Substitutions in a nanobody against a Dyella antitoxin-like protein

The target is the antitoxin Xre/MbcA/ParS-like toxin-binding domain-containing protein from Dyella.

Target sequence: MYPTLPPSESASVSEVLHRIADSAHRFLKGIRNLSDQQLIHAARDSAADIQLQPQAAEDVRRLGLILDEIQRAQSRLSNDNAIKAAKARSDKIKQELVASGEVLVSKDFAELAGISRQAVHKGLQAGTYFALQPGGRELYYPAFLADKELRALGLTDALNILADETPWNKWLFFTTQLGSLAGRTPLQALRDRAKEPVLTAARAYRER

Starting nanobody, numbered sequentially along the chain: EVQLVESGGGLVQAGGSLRLSCVASGITYSNINMAWYRQPPGNERDWVATIKFDKIKYADSVKGRFTVSRDNAKNTLYLQMNSLEPEDTATYYCWDTVSRIWGQGTLVTVSS

The two are predicted to dock like this:
């Protein structure tokens, strides 16, 4: 379940998701007293009107994904245009990850990495690789996993530390700039040969 | 040690054309998975096009107007932009999806 939900012994998953969506909604409306559509536009316009540091731009993108998932869950209790709008935004973000080539189906990943599809499957089972489901049943592999040099620089060790994390949390860890890495992402820090700081960050992420 | 340098940006009137270049070092283009992005003033970076080996995909907003090509001998990725509109005004970046390295960008301004 993403994000982590406040517990209630009797609450259904739907009820808990509604409480989270309602809390986020009230916070945004409390800022501006705006309709749902106005809140969405204001969030986009605020991000667009600010010269964002790379970390801030990433944080806005992550918030958008979280808000879209909250809206999707809330919309399961409604048959209106809000359901379709929230789903369309979430689908667009996921479609752009696929279309941009940041994540690849097994065939394309195998070709990029210069290995067989069987080796891709073995790597997934062994934890050498991880895969995302942006939509549907198809598995997509982050393109950065194809970098064999990066694996030797500590990527495999970091993945082992994160073995129990969800695929999306693994993605977020590797692609988010961290203060403990001087504003670099873990991938950037590995390329700089800063393996031990990345492993320390992975342990901290695991134990959060 | 991957470095990407974009060039070819400038000021152009609506309806005009520009050709952007992205020169790479530290990358061999034989197994390319690279993209063009753009960042309009005050906005987030938007995906424009991706070249994945010999397969190219474009964002809906640029299909039919923009063309990606490459020159492996020069380690250069190109973006040919035709029928430019003011909405195409942005800093254009190339992006290596494997290393996740950005170039510094090249500014394109399309005037009415």
């Amino acid at each position: 379940m993403y994000p982590t939900l406040p517990p209630s012994e009797s609450a259904s998953v739907s009820e808990v998701l509604h409480r989270i969506a309602d809390s986020a909604h009230r916070f945004l409306k409390g800022i501006r007293n705006l309709s749902d559509q106005q809140l969405i536009h204001a969030a986009r316009d605020s991000a667009a009107d600010i010269q964002l540091q790379p970390q801030a731009a990433e944080d806005v993108r992550r918030l958008g994904l979280i808000l879209d998932e909250i809206q999707r869950a809330q919309s399961r209790l409604s048959n209106d245009n809000a359901i379709k709008a929230a789903k369309a935004r979430s689908d667009k973000i996921k479609q752009e990850l696929v279309a941009s080539g940041e994540v690849l189906v097994s065939k394309d990943f195998a070709e990029l990495a210069g290995i067989s599809r069987q080796a891709v499957h073995k790597g997934l089972q062994a934890g050498t690789y991880f895969a995302l489901q942006p939509g549907g049943r198809e598995l997509y592999y982050p393109a950065f996993l194809a970098d064999k040099e990066l694996r030797a620089l500590g990527l495999t060790d970091a993945l082992n530390i994160l073995a129990d994390e969800t695929p999306w949390n693994k993605w977020l860890f590797f692609t988010t700039q961290l203060g403990s890495l001087a504003g670099r992402t873990p991938l950037q820090a590995l390329r700089d040969r800063a393996k031990e700081p990345v492993l320390t960050a992975a342990r901290a992420y695991r134990e959060r | 040690e991957v470095q990407l340098v974009e060039s070819g940006g400038g000021l152009v009137q609506a309806g005009g054309s520009l050709r952007l270049s992205c020169v790479a070092s530290g990358i061999t283009y034989s197994n390319i998975n690279m993209a063009w992005y753009r960042q309009p003033p005050g906005n987030e970076r938007d995906w424009v096009a991706t070249i994945k080996f010999d397969k190219i995909k474009y964002a809906d907003s640029v299909k039919g107007r923009f063309t990606v090509s490459r020159d492996n001998a020069k380690n250069t990725l190109y973006l040919q932009m035709n029928s430019l509109e003011p909405e195409d005004t942005a800093t254009y970046y190339c992006w290596d999806t494997v290393s996740r390295i950005w170039g510094q960008g090249t500014l394109v301004t399309v005037s009415s």

All the structures and binding outcomes here come from computation, and none has been measured.

What happens when the starting nanobody, the first template, receives T97->L in CDR3? It is expected to be a much weaker binder. T97 rests against target G101, while the leucine variant cannot be placed reliably, so no new contacts explain the loss. The substitution is dropped.

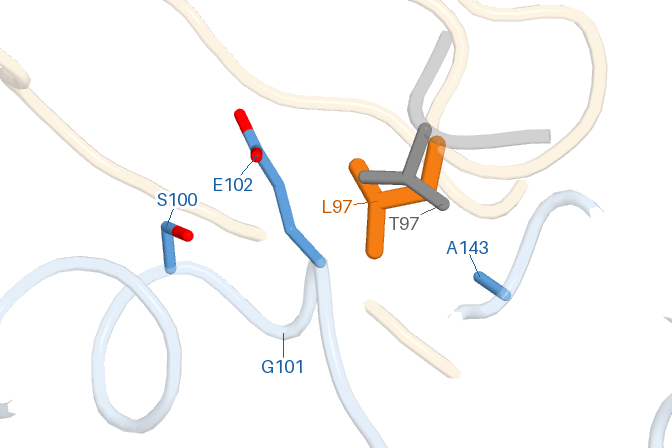
T97->L near target S100, G101 and E102, with the old side chain gray, the new one orange and target residues blue. Only one of the repeated predictions is pictured each time, with dashes for its possible hydrogen bonds; the text goes by what most predictions agree on, which may be fewer bonds.

How does S99->G, also in CDR3, affect the template? The modelled interaction gets far weaker, and serine stays. The backbone of S99 hydrogen-bonds to target R191, but with glycine the binding geometry is uncertain. Glycine could make the same backbone bond, so added loop flexibility is a plausible cause.

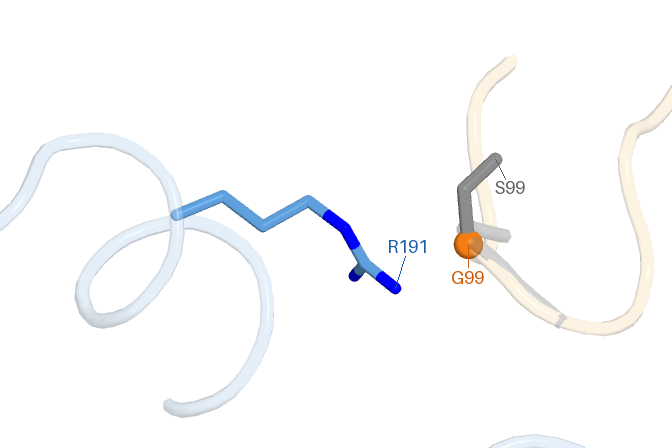
S99->G beside target R191.

What does F53->K do in CDR2? Predicted affinity stays about level, and the template is unchanged. F53 lies against target E111 and L112, whereas lysine only grazes E111. Its positive charge near this acidic surface may offset the lost packing, although no salt bridge appears.

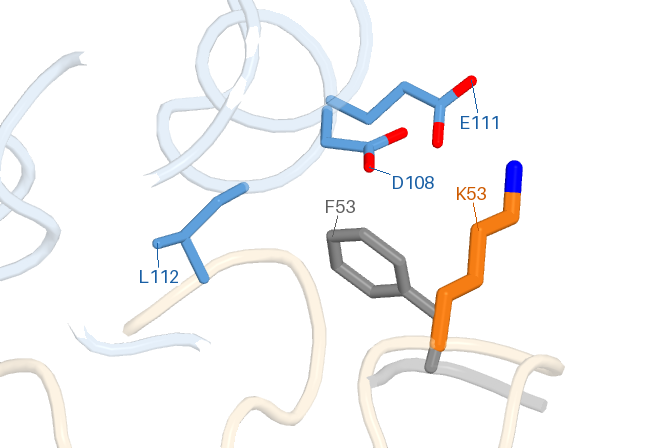
F53->K with target D108, E111 and L112.

What follows from combining W95->K and T97->F in CDR3? The modelled interaction is about as strong as before. W95 hardly reaches target E102, but lysine forms a salt bridge with it. F97 extends threonine's contact with target G101 to S100 and E102, and binder K57 gains a hydrogen bond to the backbone of target A99. These additions bring no net gain, and neither substitution is kept. Since phenylalanine is accommodated here, bulk alone seems a poor explanation for the earlier leucine result.

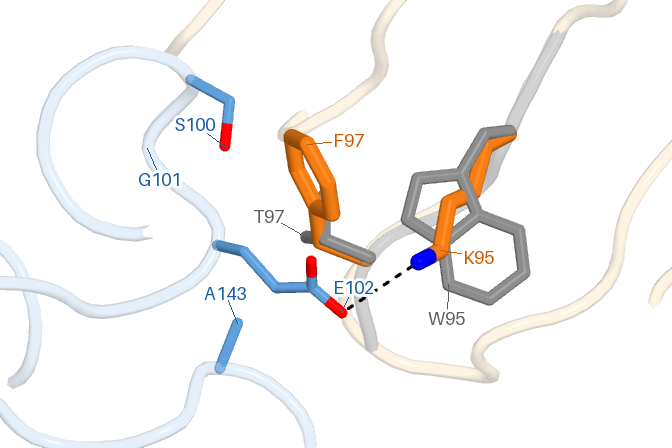
W95->K and T97->F with target S100, G101 and E102.

How does the binder respond to F53->M? Little change in affinity is expected. Methionine covers target E111 and L112 as phenylalanine does, suggesting that a flexible nonpolar chain can stand in for the ring. Elsewhere, binder V98 loses its backbone hydrogen bond to target R191. The template keeps F53.

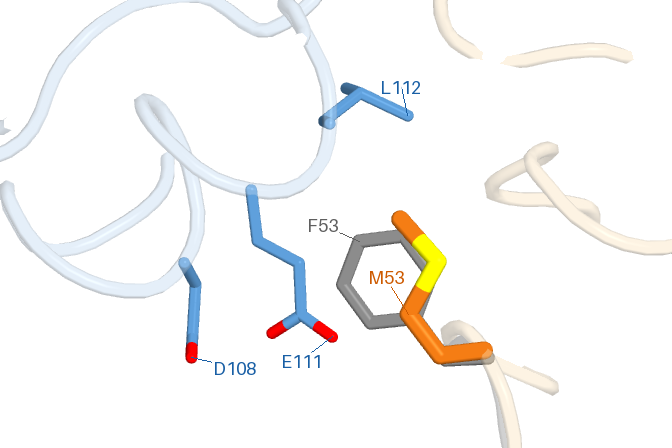
F53->M with target D108, E111 and L112.

And what about F53->Y? This substitution is expected to reduce affinity sharply and is discarded. Phenylalanine's fit against target E111 and L112 gives way to a complex with no dependable arrangement. The added hydroxyl, held on a rigid ring, may be hard to accommodate.

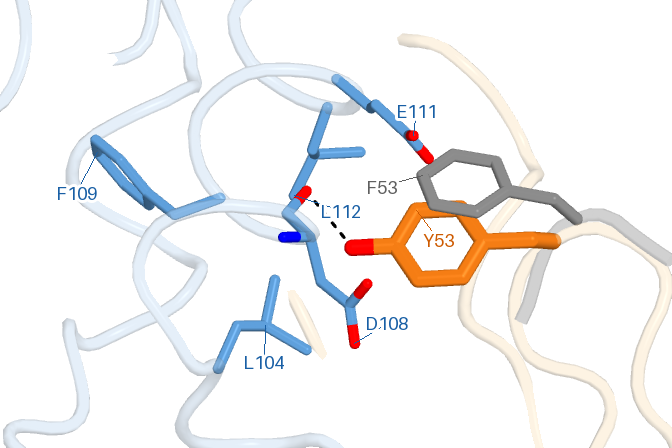
F53->Y among target L104, D108, F109, E111 and L112.

What comes of pairing N33->V in CDR1 with S99->M in CDR3? The result is expected to be a much stronger binder and becomes the template. Valine gives up asparagine's hydrogen bond to the backbone of target G101 but still touches target L112, which binder I32 now meets too. Methionine retains the backbone hydrogen bond to target R191 and adds packing against it. Both substitutions plausibly improve nonpolar contact, with leucine in one case and arginine's hydrocarbon stem in the other, but this step cannot separate their effects.

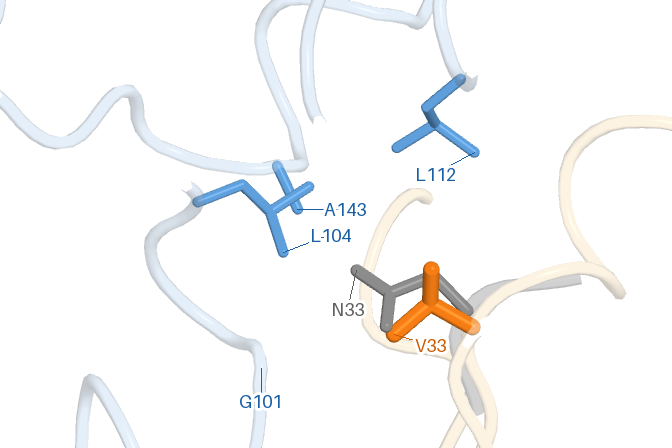
N33->V with target G101, L104, L112 and A143.

With V33 and M99 in place, what is the effect of F53->N? The modelled interaction gets much weaker, so F53 remains. Its ring spans target D108, E111 and L112 in this template, while the asparagine variant has no trustworthy placement. A short polar amide probably lacks the hydrocarbon reach of phenylalanine, methionine or lysine.

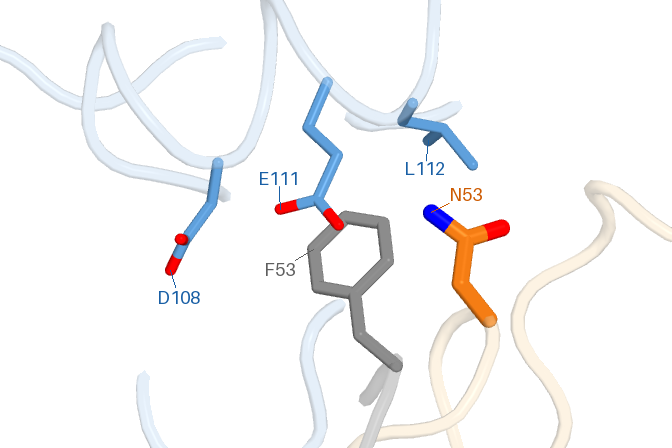
F53->N with target D108, E111 and L112.

How does F53->Y fare on this newer template? Again the variant is expected to be a far weaker binder and is set aside. No clear binding mode replaces phenylalanine's contacts with target D108, E111 and L112. The same result in two backgrounds supports the inference that the hydroxyl suits this site poorly.

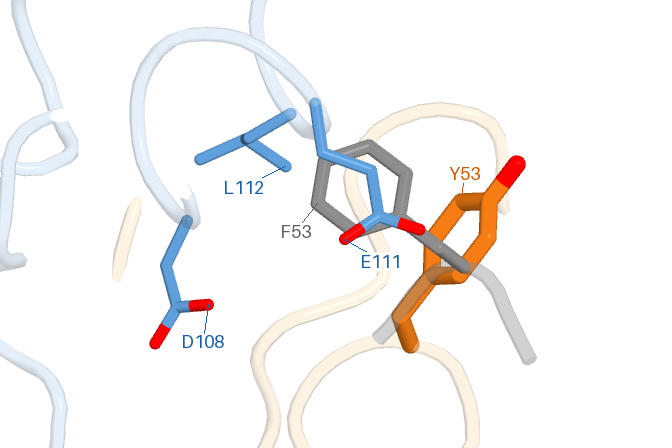
F53->Y beside target D108, E111 and L112.

What happens with T50->R in CDR2 and V98->I in CDR3 together? The pair is expected to reduce affinity greatly, and neither is retained. Arginine still touches target S100, but its hydrogen bond goes to the backbone of target A99, where threonine's goes to that of S100. Isoleucine preserves valine's contacts with target L112, D147 and R191 while losing A143. Either larger side chain could disturb a close fit, so the loss cannot be assigned to one.

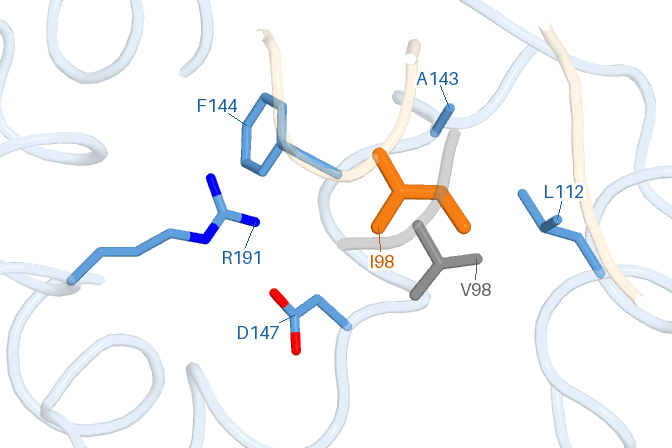
V98->I with target L112, A143, D147 and R191.

What does R100->I do in CDR3? A much weaker binder is expected, and the template stands. Binder R100 forms a salt bridge with target E102 and lies along F144 and T175. The isoleucine variant finds no well-defined position, probably because it lacks both the charge and the length for these contacts.

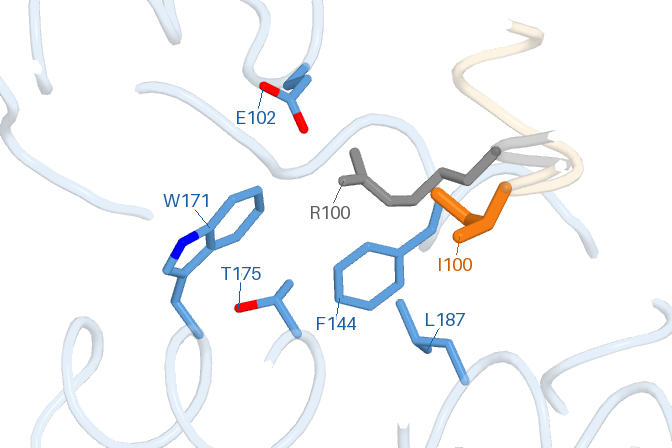
R100->I with target E102, F144, T175 and L187.

How does Y29->N in CDR1 turn out? The modelled interaction is essentially unchanged, and Y29 is kept. Tyrosine has no consistent contact with the target and asparagine merely brushes target L112, suggesting that this position lies at the margin of the interface.

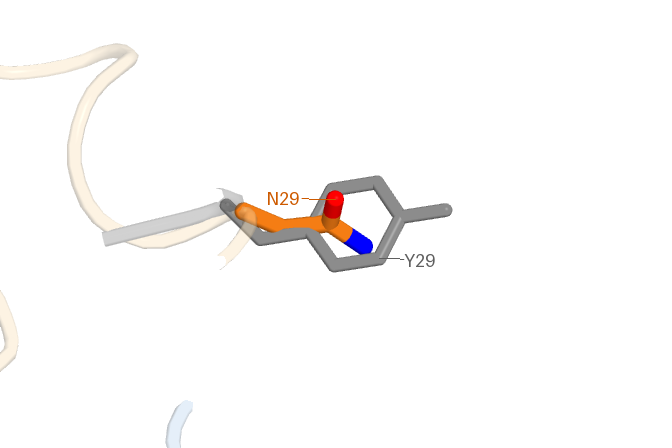
Y29->N, with no target residue close enough to be drawn.

What results from T50->P in CDR2 combined with R100->Y in CDR3? The modelled interaction gets far weaker, and both are dropped. Proline touches target A99 and S100 but cannot donate threonine's hydrogen bond. Tyrosine meets target T175 and L187, without arginine's salt bridge to E102 or contact with F144. Binder T97 gains contact with target E102, but binder W47 leaves target S100, and binder D46 approaches the similarly charged target E96. The lost polar bonds and this repulsion may all contribute, with each substitution's share unknown.

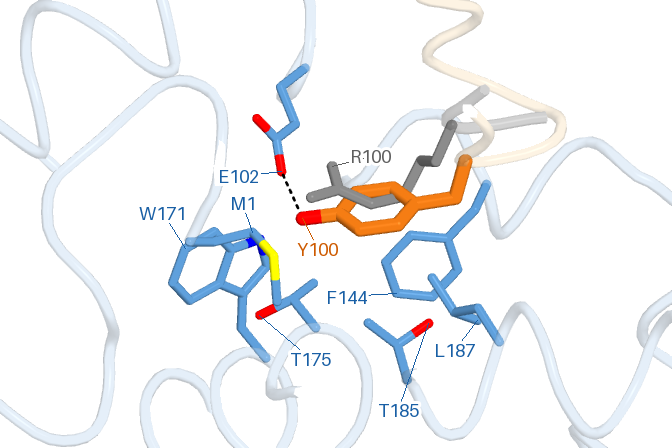
R100->Y with target E102, F144, T175 and L187.

What about R100->T alone? It is expected to reduce affinity substantially and is not adopted. Threonine touches target L187 and hydrogen-bonds to R191, while binder Y37 gains a hydrogen bond to target E102. These neutral contacts apparently cannot replace arginine's salt bridge and its packing against target F144 and T175.

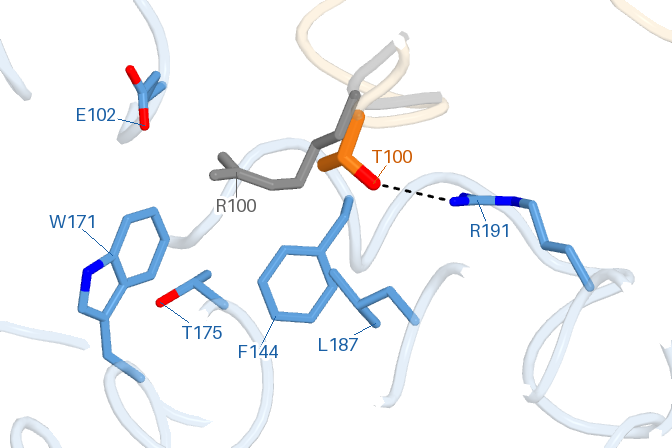
R100->T with target E102, F144, L187 and R191.

How does R100->H compare with the template? The variant is expected to be a weaker binder, though by less than the other variants at this position, and arginine stays. Histidine keeps the contacts with target F144 and T175 and adds L187, but loses the salt bridge to E102. Binder W95 now packs against and hydrogen-bonds to that glutamate, and binder E44 forms a salt bridge with target R89. Retaining the F144 contact may help soften the loss.

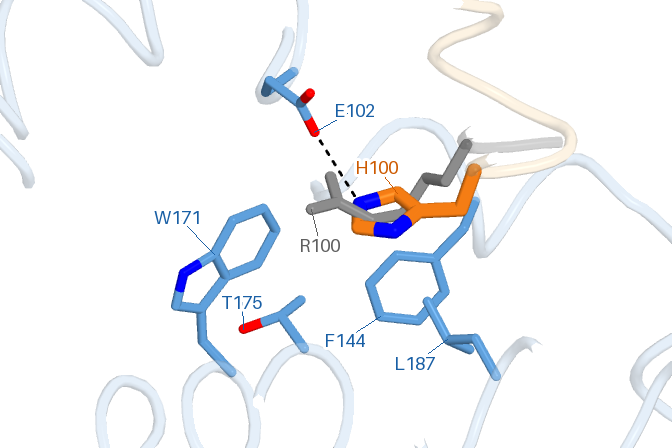
R100->H with target E102, F144, T175 and L187.

What is the effect of V98->E in CDR3? The modelled interaction gets much weaker, leaving the template as it is. V98 sits against target L112, A143 and D147, with a backbone hydrogen bond to R191. The glutamate variant's placement is unresolved, but repulsion from target D147 is a reasonable explanation.

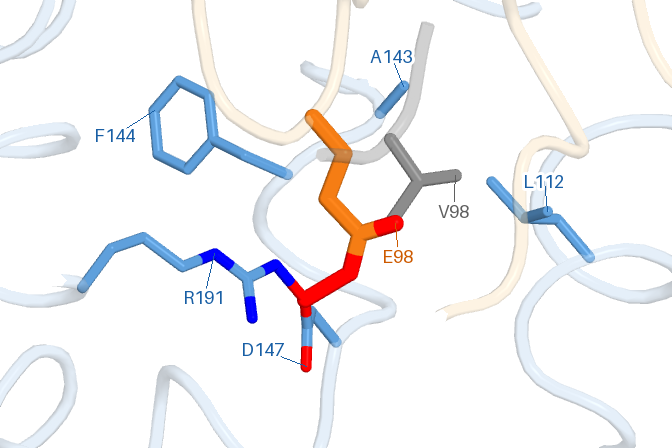
V98->E with target L112, A143, D147 and R191.

What does M99->R do at the neighbouring position? It is expected to enhance affinity and joins the template. Like methionine, arginine lies against target R191 and hydrogen-bonds to it through the backbone, so local contacts do not explain the gain. Elsewhere, binder W47 reaches target E96, while binder W95 hydrogen-bonds to target E102 and T97 packs against it. Binder I32 loses target L112, and binder V98 loses target A143 and its bond to R191. The nanobody may be settling a little differently.

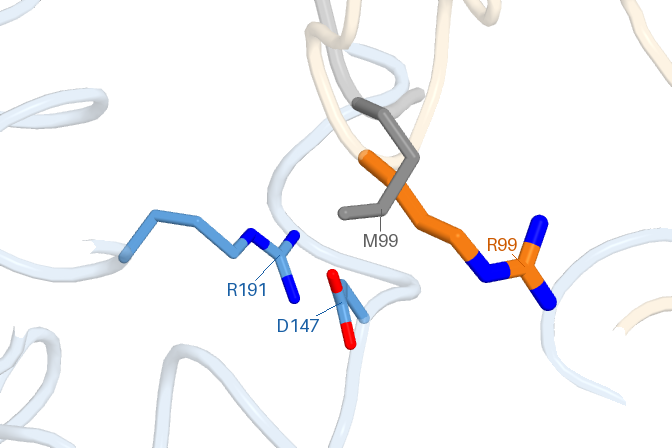
M99->R with target D147 and R191.

With R99 in place, how does V98->N fare? The modelled interaction gets stronger, and the substitution is kept. Valine here touches target L112, A146 and D147, whereas asparagine touches L112 and A143. A small neutral amide may suit this partly polar site without glutamate's charge penalty, although no new hydrogen bond appears.

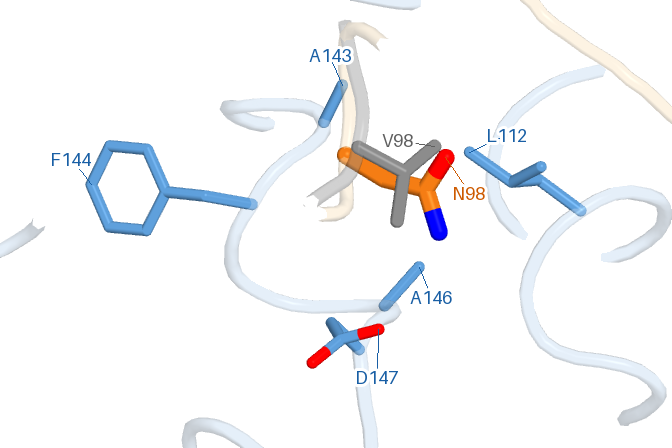
V98->N with target L112, A143, A146 and D147.

The best design overall carries N33->V, V98->N and S99->R, the last by way of methionine. It is expected to be a much stronger binder than the starting nanobody, and its interface is predicted with confidence.

Its sequence: EVQLVESGGGLVQAGGSLRLSCVASGITYSNIVMAWYRQPPGNERDWVATIKFDKIKYADSVKGRFTVSRDNAKNTLYLQMNSLEPEDTATYYCWDTNRRIWGQGTLVTVSS

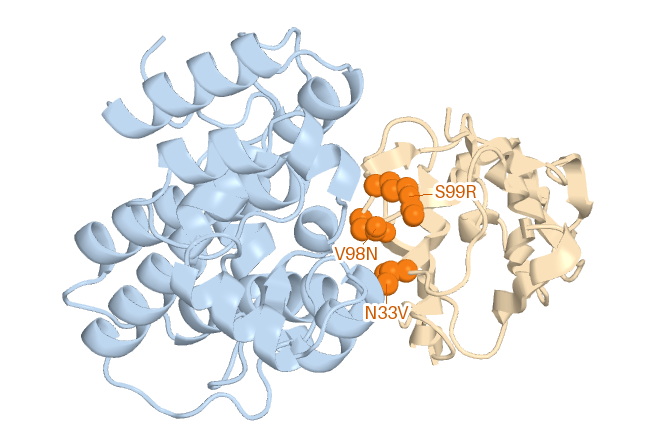
The whole final complex, with the target pale blue, the binder pale orange and side chains that differ from the start as orange spheres.

Against this target, the predictions favor a binder that surrounds target E102, with R100 supplying a salt bridge, W95 a hydrogen bond and T97 packing. R100 also lies against target F144 and L187, and outperforms every replacement tried. Around target L112, they favor binder V33, a small neutral residue such as asparagine at 98, and a side chain with hydrocarbon reach at 53, where methionine and lysine roughly match phenylalanine. Binder K52 pairs with target D108, T50 hydrogen-bonds to the backbone of target S100, and W47 covers target E96, A99 and S100. Arginine is preferred at binder position 99, perhaps through an indirect effect.

The predictions disfavor tyrosine or asparagine at binder position 53, leucine at 97, glutamate at 98, glycine at 99 and giving up R100. The case for choosing V33 and keeping T50 is less certain, because those positions change only alongside another substitution.